# Antibody Fv designs against a bacterial barstar (barnase inhibitor) domain-containing protein

Target: MPQGPDLPVLVVDGSRFDDLAGFAREVSRLLDGYTWRGNLDALNDVLRGGYGTPPGGFVLRWLHSERSRDALGHAETAHRLERLLPAVDPSGRAAFVARLDAARRGEGPTLFDEIVALVREHGPGGGEAADGVVLELV

Starting Fv, with heavy chain (HC) and light chain (LC) each numbered sequentially: VH: EVQLQQSGADLVKPGASVKLSCTASGFPFILLDVHWVKQRPEQGLEWIGRIIIILDNIKYDPKFQGKATITTDTSSNTAYLQLSSLTSEDTAVYYCASYDIISNKFKLYWGQGTSVTVSS VL: DIQMTQSPASLSASVGETVTITCRASGNIKGNLAWYQQKQGKSPQLLVYSASNLADGVPSRFSGSGSGTQYSLKINSLQPEDFGSYYCQHMAELPLTFGGGTKLEIK

Structure prediction before any mutation:
Amino acid sequence: MPQGPDLPVLVVDGSRFDDLAGFAREVSRLLDGYTWRGNLDALNDVLRGGYGTPPGGFVLRWLHSERSRDALGHAETAHRLERLLPAVDPSGRAAFVARLDAARRGEGPTLFDEIVALVREHGPGGGEAADGVVLELV
Amino acid sequence: EVQLQQSGADLVKPGASVKLSCTASGFPFILLDVHWVKQRPEQGLEWIGRIIIILDNIKYDPKFQGKATITTDTSSNTAYLQLSSLTSEDTAVYYCASYDIISNKFKLYWGQGTSVTVSS
Amino acid sequence: DIQMTQSPASLSASVGETVTITCRASGNIKGNLAWYQQKQGKSPQLLVYSASNLADGVPSRFSGSGSGTQYSLKINSLQPEDFGSYYCQHMAELPLTFGGGTKLEIK
């Protein structure tokens, strides 16, 4: 995996949280004046810059990432989807419920998978690589 | 390793629509990005658009807006490219390509291409 | 949108020669450039990513370089299997446009 030389390193430590709310608090400590509460569309905007991250790009070093894979696994995915369900537009509700049911069965993609995919779009190999975000899972 | 199998060649009439398929195996489909690329005879490559499947995030080059529609069917691990209002300018080979951006290695996989011929 | 200008459009060279293909971007792409080789009748194949990193299995006679808006692919000591078409593509932001291509013919 290529890394840019001299990029600043921002650290998220998987040993410091056990759920999405904890992850969002740790990410928010890296930001300036913005509290990220776990909304993935908002995270996409954060990674484009303007929320206090280094403007030339950075390494996001995710320590104990396998612990985070468990913490943001199917159970937490189901919990998040349950909390979002009341606000889902009727046109998308059936698909949303299908994802929720799969997560309840320990199936389908997890929050961890979605977050990793989202972050990697803003770095090497992604469609918005100019943002210069380099993900390191440790 | 990702394997992308594309649908067979199509001969179609002007004004019609065609729907091309790209079926993935060897990696969880939901974790792929699928890109579509056009190559007309004696011409270069043109990026049409892509979907980030896990995010349901679809984007097109503006010049294909209205011409191309990308959809997926996760139950069959298949991405689709639909082309509408076909003209001779749509005669081309169409490729799907997928980046594995989840692993720590940059990997790019290509389908074998689907030839579309639009004849009057 | 960022446009890619690739040159030359065609190139003839002998086995053993060194050739260089260039791409210029209309805006800074910060090294987010890929090079592809396409042999007659085949799908494109990745040669270089992030401007200078060789993809797995690509011979060391290929090298990429550049920064900002100017990028090059160099092929040292051309081999018969190197003929075909070459394309650059930026991956800095959407849309991910390709250069116009270079057809490399071996004399």

All structures and outcomes here came from computational prediction, and none was measured in an experiment.

## HC L55K

HC L55K caused a large predicted loss against the starting design, which served as the template (the best design so far). The CDR-H2 leucine had rested against L118 on a target helix, whereas the lysine variant could not be placed reliably. A charged side chain probably suited this hydrophobic contact poorly.

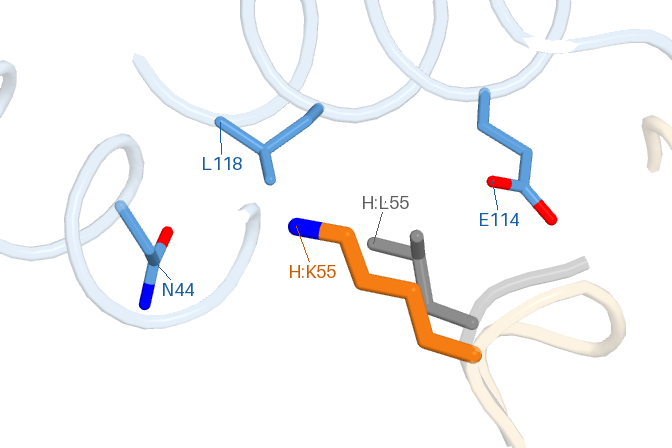
HC L55K laid onto the template's pose near target N44, E114 and L118, with the old side chain gray, the new one orange and target residues blue. The close-ups each come from a single predicted structure, whose polar contacts are dashed; the text follows the consensus of the predictions, so the two can differ.

## HC L55A

With HC L55A, computed binding went down sharply, and the binding mode became uncertain. Alanine was nonpolar but presumably too short to reach target L118 as leucine had.

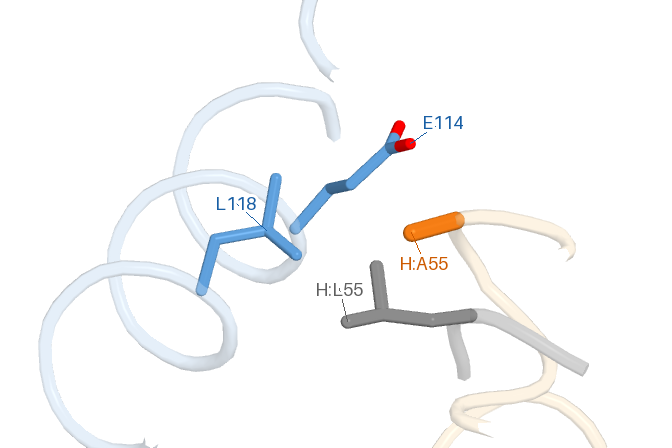
HC L55A beside target E114 and L118.

## HC D33S, L55T, F106Y and LC S50R

Together, HC D33S, L55T, F106Y and LC S50R were disfavored by the calculation. In the template, HC L55 met target L118, HC F106 lay against target G125, LC S50 grazed target P2 and P124, and HC D33 had no consistent partner. No dependable complex emerged. Losing the leucine may have contributed, but the edits could not be separated.

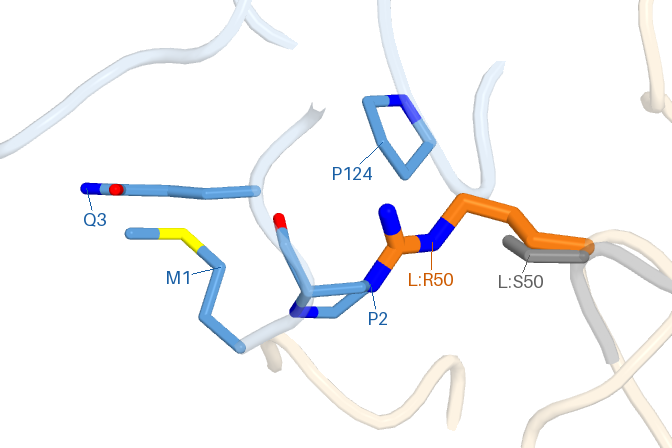
LC S50R laid onto the template's pose near target M1, P2, Q3 and P124.

## HC L55V

The HC L55V design was expected to be a weaker binder, though the drop was smaller than with alanine or lysine. Its placement was also unresolved. Valine kept some hydrophobic bulk, but probably lacked leucine's reach toward target L118.

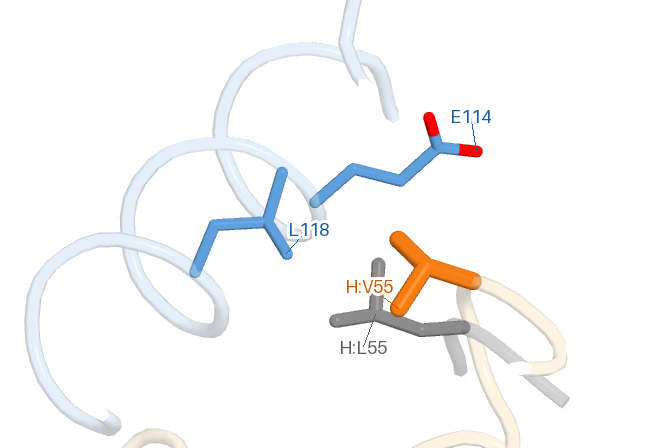
HC L55V beside target E114 and L118.

## HC L31E

The modelled interface deteriorated greatly with HC L31E. This CDR-H1 leucine had leaned on target D113, and the variant found no reliable orientation. Glutamate would have put one negative charge beside another, a likely source of repulsion.

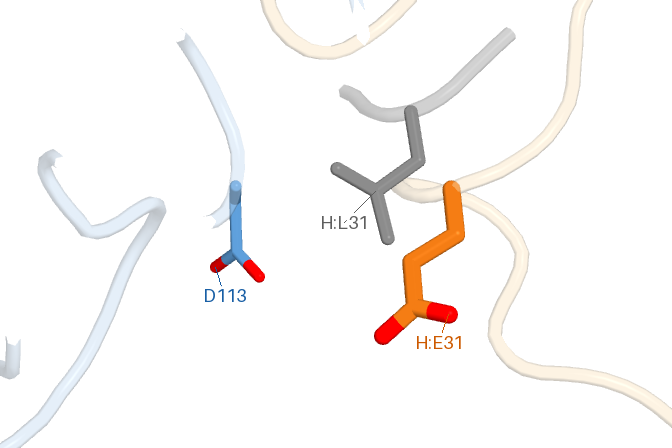
HC L31E next to target D113.

## LC L96Y

LC L96Y was strongly disfavored by the calculation. The CDR-L3 leucine had only brushed G127 in the target's glycine-rich loop, so lost contact hardly explained why the binding mode became uncertain. The larger ring may have crowded that loop or the neighboring antibody loops.

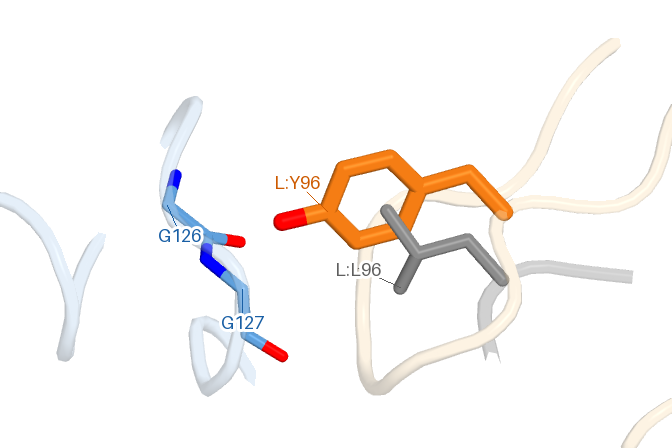
LC L96Y near target G126 and G127.

## LC E93L

A large predicted loss followed LC E93L. The glutamate, also in CDR-L3, had made only marginal contact with target G127, yet the variant could not be positioned with confidence. The contacts did not explain this result.

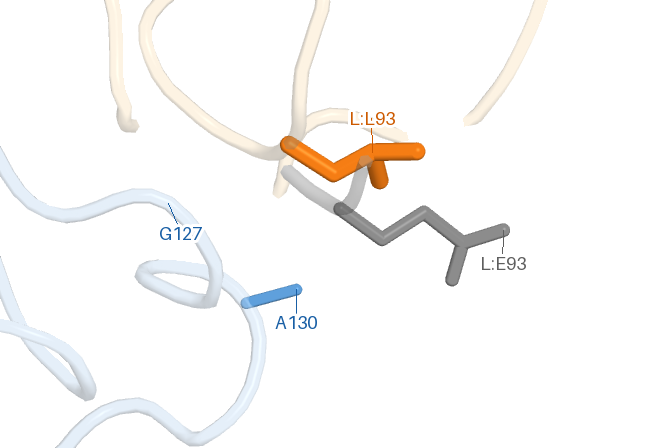
LC E93L near target G127 and A130.

## HC N57K

HC N57K gave a predicted gain, and this design became the template. The CDR-H2 asparagine had no lasting contact, while lysine just reached target N44 and E121. A positive charge near that glutamate plausibly helped, although no salt bridge was seen.

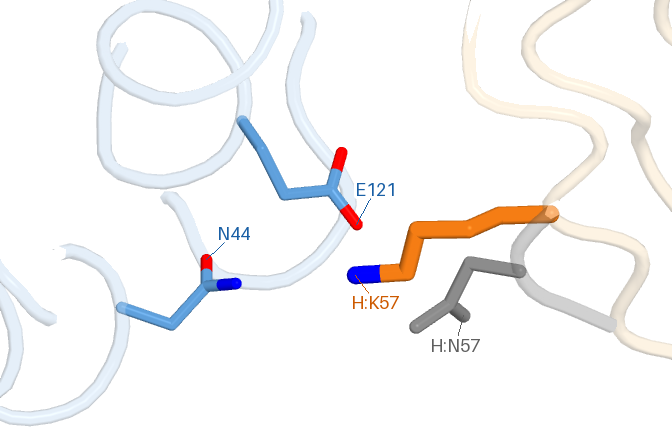
HC N57K with target N44 and E121.

## HC D33S, L55F, S103T and LC L94P

Computed binding fell steeply with HC D33S, L55F, S103T and LC L94P. In the template, HC L55 nestled against target E114, A117 and L118, while HC D33 and S103 lightly touched target G125 and R120, respectively. LC L94 lay against target G127 and shared a backbone hydrogen bond with it.

The variant had no trustworthy placement. Proline, which lacks a backbone NH, could have disturbed that bond, and phenylalanine may have been too bulky, but neither was tested alone.

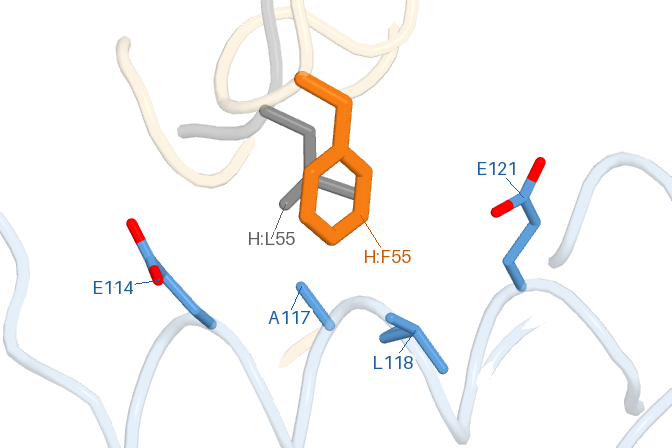
HC L55F among target E114, A117, L118 and E121.

## HC I102E and LC N32V, A92M, E93H

Combining HC I102E with LC N32V, A92M and E93H was expected to give a much weaker binder. HC I102 had hydrogen-bonded through its backbone to target R120. LC N32 had contacted target A129, LC A92 had paired with the backbone of target A129 and A130, and LC E93 had skimmed target G127. With both chains altered, the complex was unresolved and no single cause stood out.

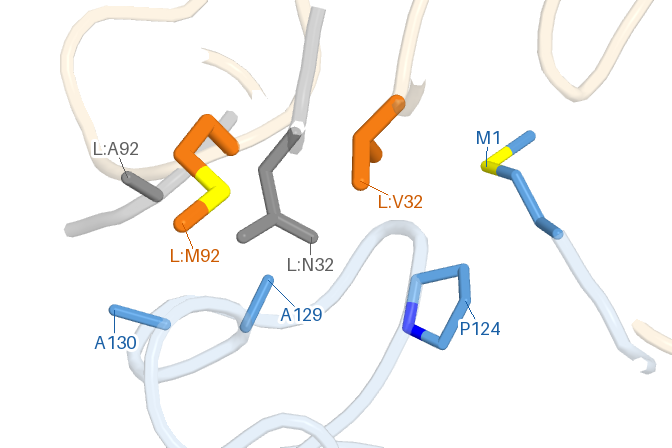
LC A92M and N32V near target M1, P124, A129 and A130.

## HC I102M

With HC I102M, the modelled interface improved greatly, and the edit was carried forward. Isoleucine's contribution in CDR-H3 had been a backbone hydrogen bond to target R120. Methionine instead settled against F112, D113 and V116 on the target helix. Its longer, flexible side chain apparently reached a largely hydrophobic patch that branched isoleucine had missed.

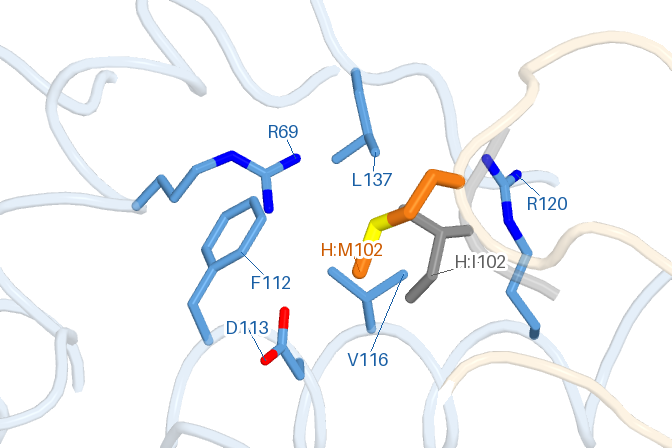
HC I102M among target R69, F112, D113, V116, R120 and L137.

## HC L31W, L55F, K57L and LC M91F

HC L31W, L55F, K57L and LC M91F together produced a large predicted loss. The template had HC L31 on target D113, HC L55 on target E114, A117 and L118, HC K57 near target E121, and LC M91 grazing target G125, G126 and A129. No convincing arrangement was found for the variant. Crowding by the aromatic rings or removal of the positive charge could have been responsible.

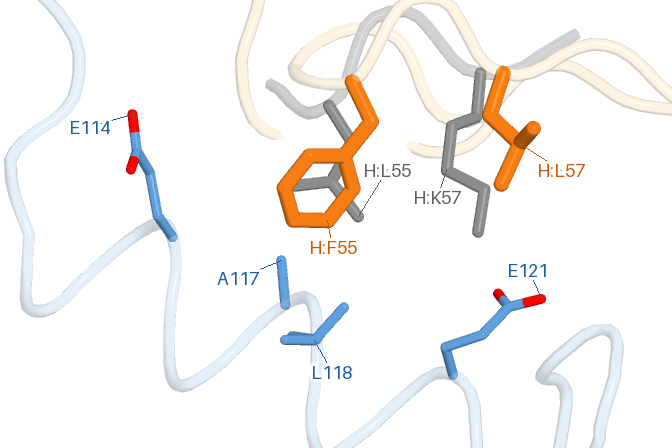
HC L55F and K57L beside target E114, A117, L118 and E121.

## HC R50K

HC R50K left computed binding essentially unchanged, so the template kept arginine. Both residues formed a salt bridge from CDR-H2 to target E121, suggesting that the charge mattered more than its carrier. In the variant, HC D33 also lay close to the like-charged target E121, without an evident net penalty.

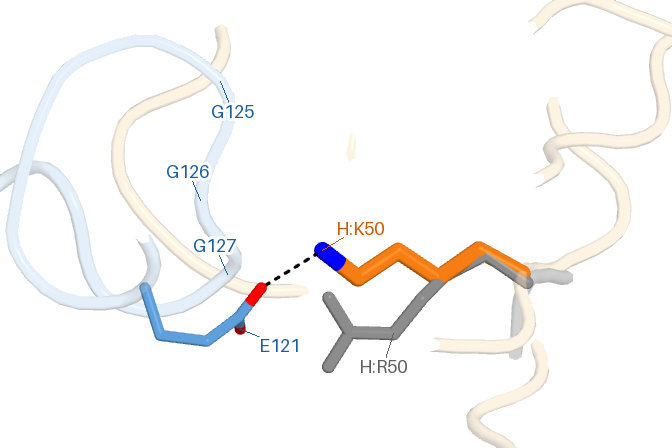
HC R50K near target E121, G125, G126 and G127.

## HC I52T, I54V and LC M91Q, A92L

The calculation favored HC I52T, I54V and LC M91Q, A92L, and all were adopted into the template. The Fv shifted on the target. HC T52 kept isoleucine's light touch on target E121 and also brushed A117. HC V54 traded target P109 for A117 while retaining D113 and E114.

LC Q91 and L92 both formed backbone hydrogen bonds with target G125, replacing the glancing contacts of LC M91 and the bonds from LC A92 to target A129 and A130. Elsewhere, HC K57 closed onto target E121, and HC Y99 packed against and hydrogen-bonded to target R120. LC K30 and N32 let go of target A130 and A129, respectively. Smaller CDR-H2 side chains may have permitted this reseating, but the gain belonged to the whole set.

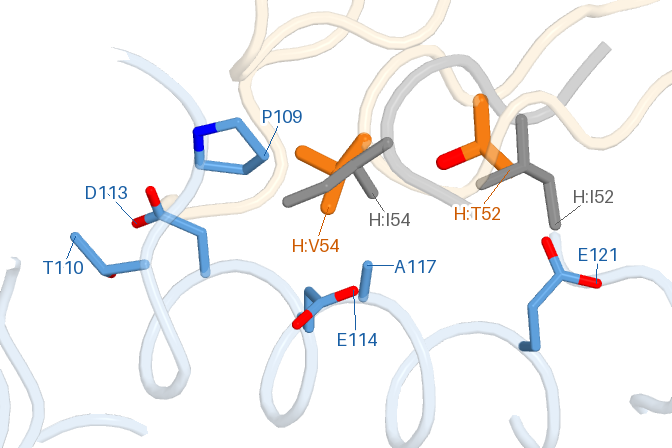
HC I54V and I52T near target P109, T110, D113, E114, A117 and E121.

## HC I30S, K57N, N104E and LC L92A

With HC I30S, K57N, N104E and LC L92A, computed binding went far down. HC S30 still met target P109, but HC N57 lost target E121. HC N104 had hydrogen-bonded to target R120 and the L137 backbone while lying against E136; glutamate there only grazed L137, perhaps repelled by E136.

LC A92 gave up the bond to target G125 and merely brushed A129. HC Y99 also left target R120, and HC V54 slipped from target A117 back to P109. Much of the previous rearrangement was thus undone, though no individual edit could be blamed.

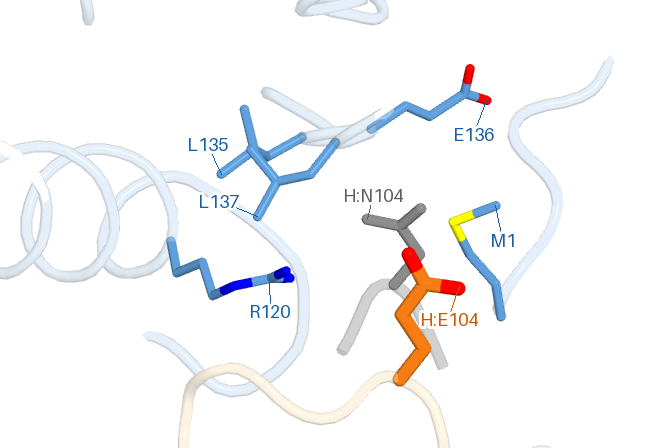
HC N104E near target M1, R120, L135, E136 and L137.

## The final design and what the target wants

The best design carried HC I52T, I54V, N57K and I102M with LC M91Q and A92L. Its interface was modelled with confidence, and it was expected to be a much stronger binder than the starting Fv.

Final sequence: VH: EVQLQQSGADLVKPGASVKLSCTASGFPFILLDVHWVKQRPEQGLEWIGRITIVLDKIKYDPKFQGKATITTDTSSNTAYLQLSSLTSEDTAVYYCASYDIMSNKFKLYWGQGTSVTVSS VL: DIQMTQSPASLSASVGETVTITCRASGNIKGNLAWYQQKQGKSPQLLVYSASNLADGVPSRFSGSGSGTQYSLKINSLQPEDFGSYYCQHQLELPLTFGGGTKLEIK

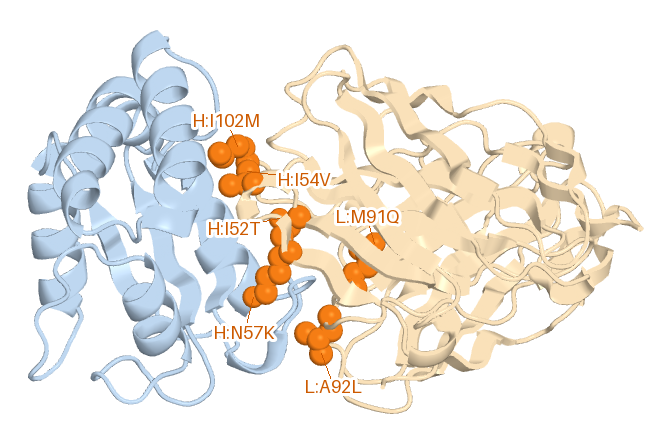
The final complex, with the target pale blue, the binder pale orange and side chains that differ from the start as orange spheres.

The predictions favored nonpolar side chains along the target helix: methionine at HC 102 against F112 and V116, leucine at HC 55 against A117 and L118, and leucine at HC 31 against D113. Target E121 was best met by positive charge, with arginine or lysine at HC 50 and lysine at HC 57.

The favored model also held target R120 through HC Y99, HC N104 and the CDR-H3 backbone, and target G125 through the backbone of LC Q91 and L92, although these contributions were never isolated. The calculations argued against shortening or charging HC L55, placing an acid beside target D113, and making the LC E93L or L96Y edits, even though those LC positions had little contact with the target.